# Side-chain changes in a minibinder for an integrase domain protein

The target is the integrase SAM-like N-terminal domain-containing protein from the Terrabacteria group.

Target sequence: MDLEQLYRKWLVNWQPKHANVNFKKNSWQETTLLAYMNVIKNVVNDLKIEDPSIKQNLFDYSDPKKYTIAYHKIINHSNFKSLQYYPLAKKSLKRYLDFLYDLK

Starting minibinder: QSKAARVLLAVAQGATEKEVERLMRSLGMSSDQLDVVITFLYYKAKSLKAAGAPKKLVNHTRRMMMVSKRVAEEVAAEEGVSDDESEEDEDNNQ

All structures here are computer models, and the effects on binding are predicted from them rather than measured.

## S86D

Binder S86 sits in the loop that forms the C-terminal tail and has no lasting target contact. What does aspartate do here?

Predicted affinity stays about level, and the starting design remains the current lead. The binder shifts, but D86 finds no consistent partner either.

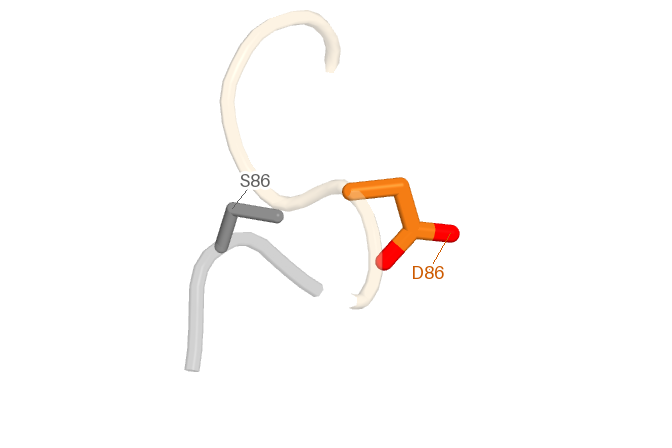
S86D, with the old binder overlaid on the new pose, the old side chain gray and the new orange; target residues, blue elsewhere, are too distant to appear. Only one of the repeated predictions is pictured each time, with dashes for its possible hydrogen bonds; some don't hold up in repeat predictions, and the text doesn't count them.

## V36H

V36, on binder helix 3, rests against target T31, T32 and L88. How does histidine fare in its place?

Predicted affinity falls sharply, so valine stays. The binder can no longer be placed reliably; a larger, polar ring probably fits poorly where a compact hydrophobic group sat.

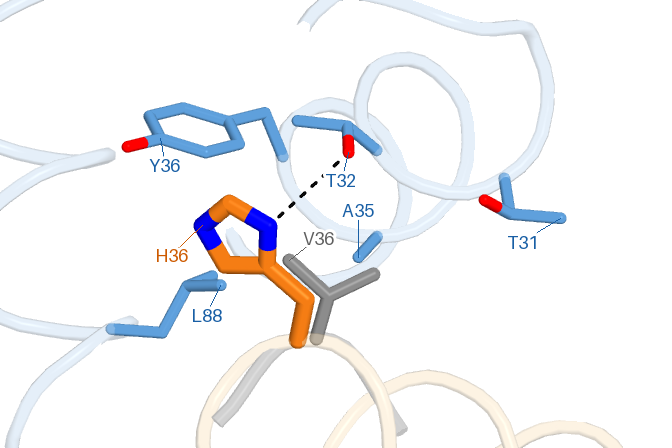
V36H among target T31, T32, A35, Y36 and L88.

## Y43F

Binder Y43, on helix 3, lies against target N38, N42 and Y85 and hydrogen bonds to D46 and Y85. What happens without its hydroxyl?

The change is predicted to stabilize the complex, and this design becomes the current lead. F43 loses the hydrogen bonds, keeps the ring's contacts and adds target V39. Perhaps those bonds do not repay the cost of taking the hydroxyl out of water.

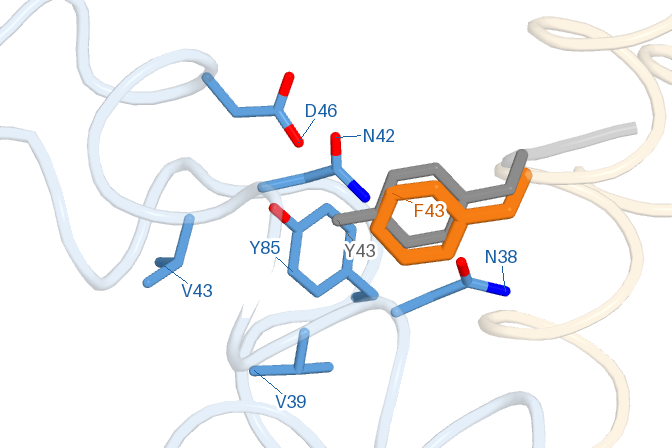
Y43F with target N38, V39, N42, D46 and Y85.

## A5H

On binder helix 1, A5 only grazes target T31. Does a histidine ring make a difference?

Predicted affinity hardly moves, and alanine is kept. Although the binder repositions, H5 still just brushes T31.

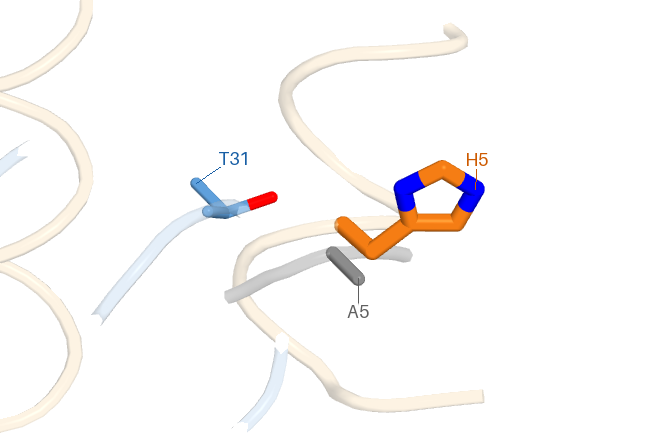
A5H beside target T31.

## K69R

K69, on binder helix 4, hydrogen bonds to target Q84. How does arginine compare?

The two are about equal in predicted affinity, so lysine remains. R69 leans against Q84 without the hydrogen bond, which suggests that this bond is dispensable.

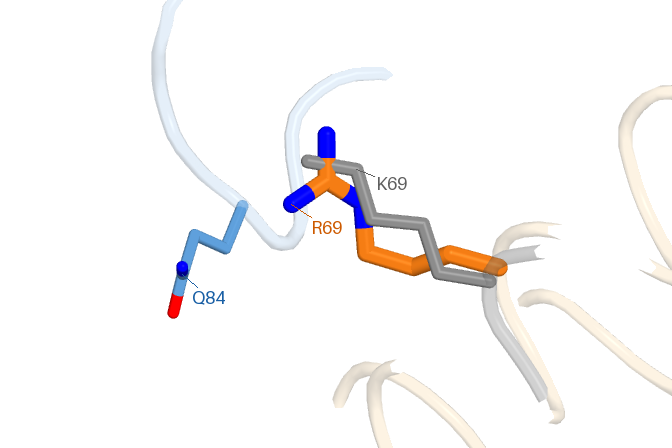
K69R beside target Q84.

## D32F+E87P

Binder D32, on helix 3, forms a salt bridge with target K91, while E87 in the tail skims target K91 and R95. What follows when these acids become phenylalanine and proline?

Predicted affinity rises greatly, and both changes enter the current lead. F32 nestles against target T32, Y36, L88 and K91, while P87 has no persistent contact. The pose adjusts and the tail engages: binder D83 meets target P87, the backbone of binder S86 hydrogen bonds to target K91, and binder E88 reaches target W28.

Burying the aromatic ring plausibly outweighs the salt bridge, and proline may help shape the tail. Since the changes come together, neither can be given the credit alone.

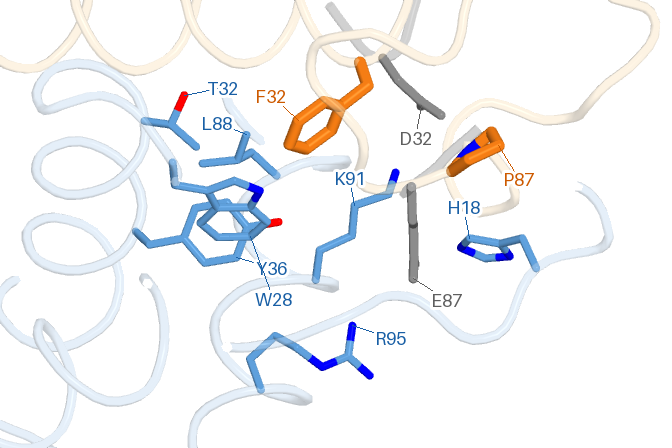
D32F+E87P with target W28, T32, Y36, L88, K91 and R95.

## D91W

Near the tip of the binder's tail, D91 hydrogen bonds to target N26. What comes of a bulky tryptophan?

Predicted affinity is much the same, and the current lead stands. W91 lies against target K25 instead, apparently swapping one peripheral contact for another of similar worth.

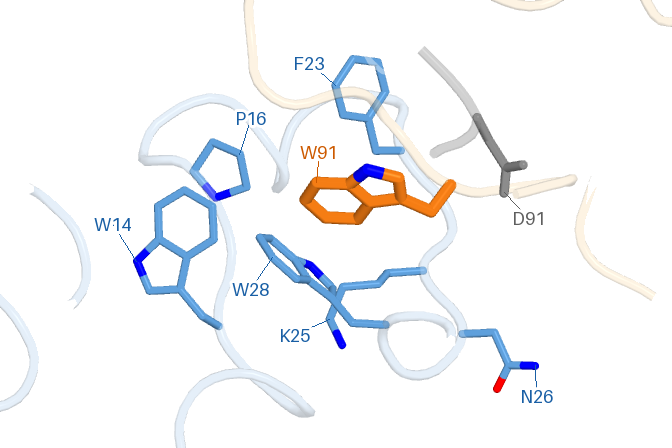
D91W near target W14, F23, K25, N26 and W28.

## M65F

Binder M65, on helix 4, presses against target Q84. How does the complex respond to phenylalanine?

This change is predicted to destabilize it, so methionine is retained. F65 still touches Q84, but the binder moves: its Y42 loses both packing and a hydrogen bond with target D46, and its E88 no longer rests on target Y36. The rigid ring may force a displacement that flexible methionine avoids.

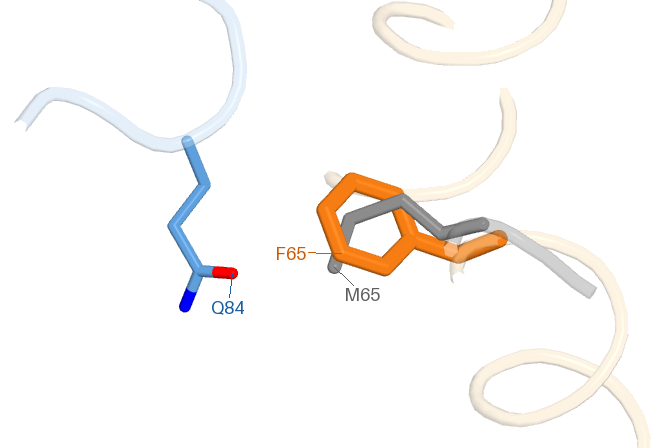
M65F beside target Q84.

## A5Q

Binder A5, on helix 1, makes only glancing contact with target T31. What does flexible, polar glutamine bring?

There is no appreciable change in predicted affinity, and alanine stays. Q5 lightly brushes target Q29, E30 and T31, while binder E88 loses its packing against target Y36. Like histidine, glutamine seems too peripheral here to matter.

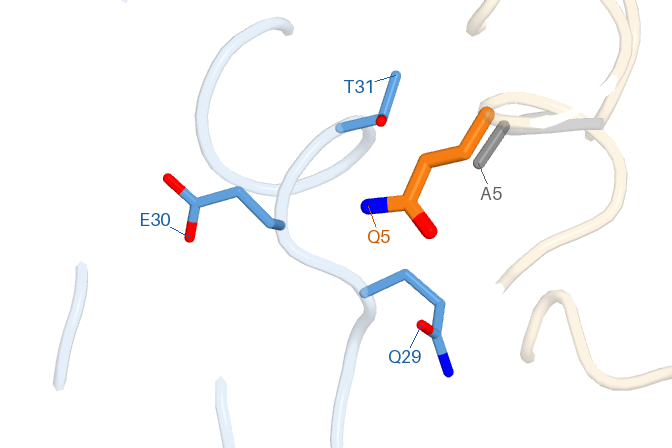
A5Q near target Q29, E30 and T31.

## F40L

F40, on binder helix 3, sits against target T31. What if the ring gives way to a smaller leucine?

Predicted affinity rises, making this design the current lead. L40 contacts target L34 and A35 as well as T31. Around target T31, binder S2 gains a hydrogen bond, binder A4 moves into contact and binder L8 loses touch. Leucine probably matches this helical surface more closely and lets neighboring residues settle.

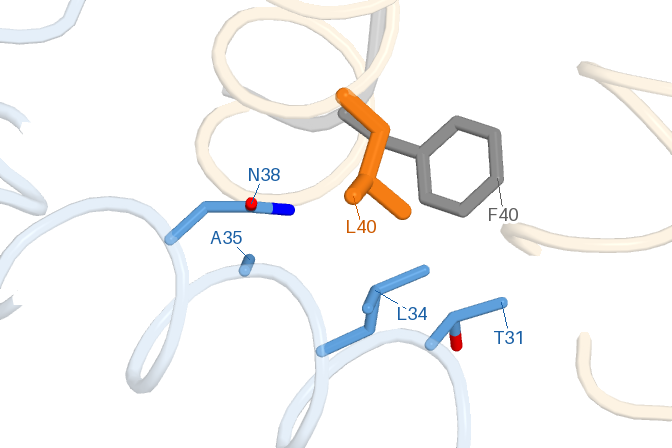
F40L with target T31, L34, A35 and N38.

## S2N+S86E

Binder S2, in the N-terminal loop, touches target Q29 and hydrogen bonds to T31. In the tail, S86 hydrogen bonds to target K91 through backbone and side chain. What do asparagine and glutamate do in their places?

Together they leave predicted affinity about unchanged, and neither is kept. N2 hydrogen bonds to target Q29 and T31, and E86 forms a salt bridge with target R95. In the altered pose binder P87 meets target W28, but binder D35 parts from target L88, and binder D84 stops resting on target Y86 and P87. Gains and losses may cancel.

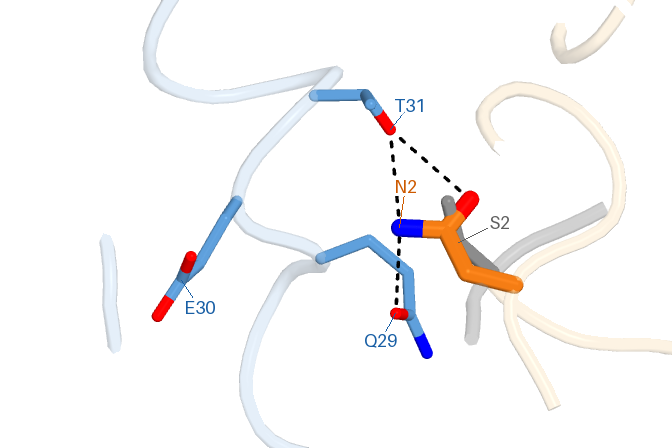
S2N near target Q29, E30 and T31.

## D84S+E88S

In the binder's tail, D84 lies against target Y86 and P87, hydrogen bonds to Y86 and pairs with the charge of K90. Binder E88 contacts target W14, W28, Y36 and K91, with a hydrogen bond to Y36 and a salt bridge to R95. What happens when both become serine?

Predicted affinity holds roughly steady, and the current lead is unchanged. Neither serine keeps a regular partner, and binder D35, D83 and S86 lose contacts too. The tail's interactions may be worth little, since ordering a flexible segment and stripping water from charges both cost energy.

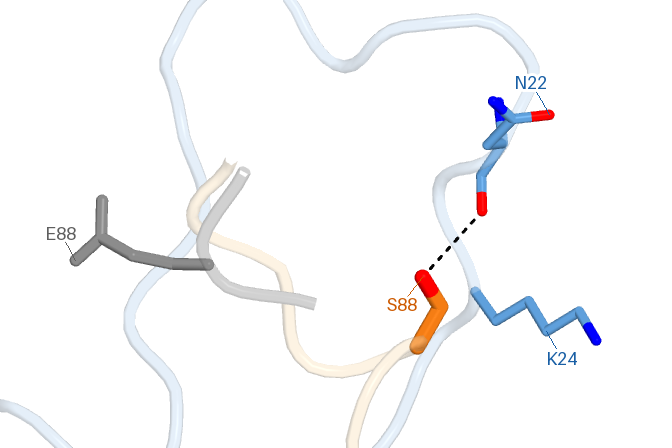
E88S near target N22 and K24, with the old binder overlaid on the new pose.

## D84G

Binder D84 engages target Y86, P87 and K90 from the tail. What if glycine removes its side chain altogether?

The complex is predicted to be about as stable, and aspartate stays. The G84 backbone hydrogen bonds to target K91, while binder D35 and D83 lose their packing against target L88 and P87. Binder E85 takes over the salt bridge with target K90, so neighboring acids may stand in for one another.

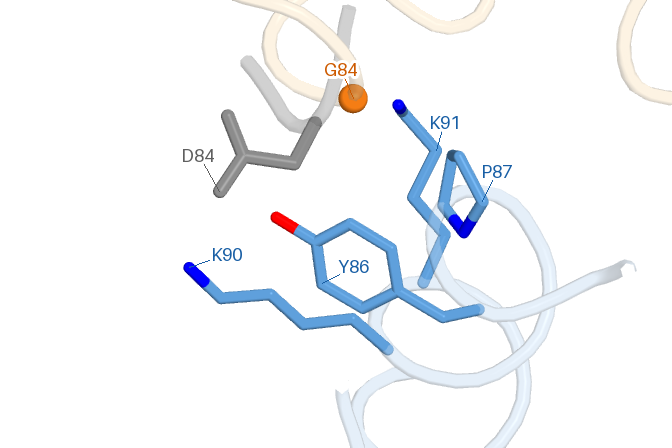
D84G with target Y86, P87, K90 and K91.

## Y42F+E88H

Binder Y42, on helix 3, lies against target D46, Q84 and Y85 and hydrogen bonds to D46. Tail residue E88 engages target W14, W28, Y36, K91 and R95. How does a design with phenylalanine and histidine compare?

It roughly ties the current lead in predicted affinity and is not carried forward. F42 keeps the ring's contacts without the hydrogen bond, while H88 only grazes target K24, S27 and W28. As the binder shifts, its D35, D83 and D84 lose packing, but its E85 meets target K91 and forms a salt bridge with R95. The ring at 42 probably matters more than its hydroxyl.

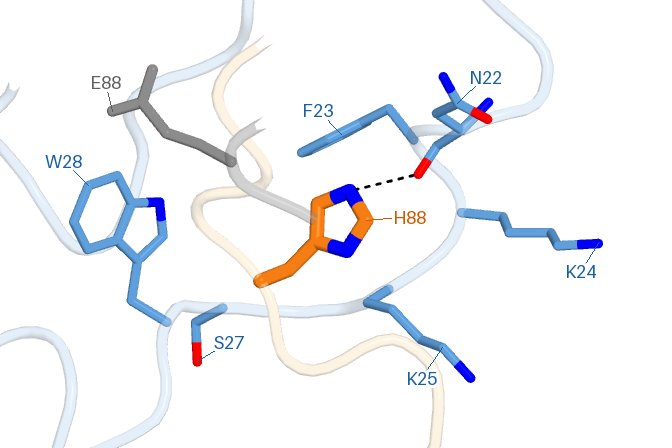
E88H near target K24, S27 and W28, with the old binder overlaid on the new pose.

## N93S

N93, almost at the end of the binder's tail, brushes target Q29. Does serine alter anything?

Predicted affinity is essentially unmoved, so asparagine remains. S93 has no lasting contact, and there is probably little to lose here.

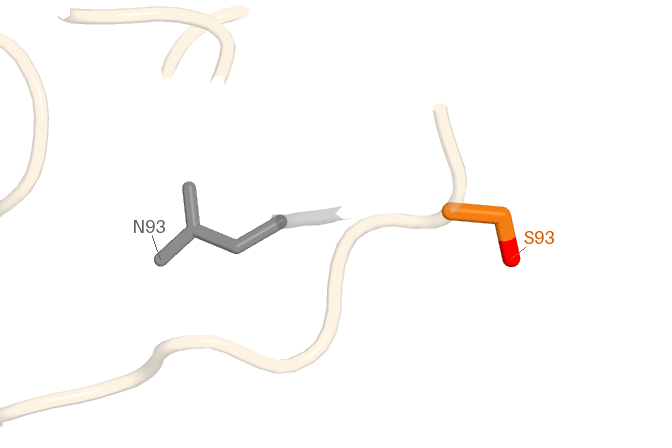
N93S, with the old binder overlaid on the new pose and no target residue near enough to show.

## E90V+D91N

In the binder's tail, E90 touches target W28 and T32 and hydrogen bonds to T32, while D91 hydrogen bonds to target N26. What is the effect of uncharged valine and asparagine?

The pair has little effect on predicted affinity and is left out. V90 rests against target W14, N91 skims target F23, and binder S86 loses a hydrogen bond to target K91. Once more, the tail's contacts appear interchangeable.

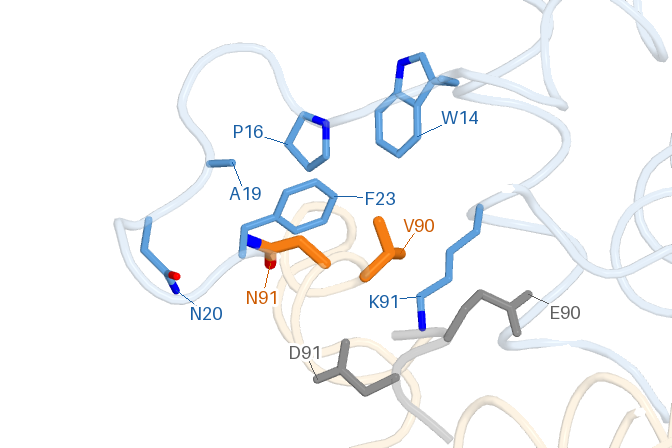
E90V+D91N near target W14, F23 and K91, with the old binder overlaid on the new pose.

## What this target wants from a binder

The best design carries D32F+F40L+Y43F+E87P, with a confidently modelled interface and far higher predicted affinity than the start.

Its sequence: QSKAARVLLAVAQGATEKEVERLMRSLGMSSFQLDVVITLLYFKAKSLKAAGAPKKLVNHTRRMMMVSKRVAEEVAAEEGVSDDESPEDEDNNQ

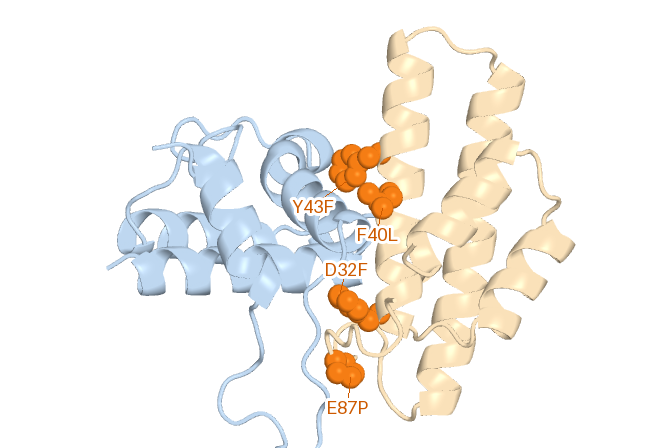
The final complex, with the target pale blue, the binder pale orange and the side chains that differ from the start as orange spheres.

The predictions favor a well-fitted hydrophobic face on binder helix 3. That means compact valine at 36 against target T31 and T32, leucine at 40 against T31, L34 and A35, and phenylalanine at 43 against N38, N42 and Y85. Phenylalanine at 32, beside target T32, Y36 and K91, is favored in combination with proline at binder position 87.

Around this face, an aromatic ring at binder 42 meets target D46, Q84 and Y85, while flexible methionine at 65 and lysine or arginine at 69 suit target Q84. Binder D35 and T39 contact the target around L88, and binder K46 forms a salt bridge with target D46, though no design tests these positions.

The predictions argue most strongly against histidine at 36, and also against phenylalanine at 40 or 65 and a hydroxyl on the ring at 43. Changes at position 5 or confined to the tail leave predicted affinity about level, even when they rearrange the contacts.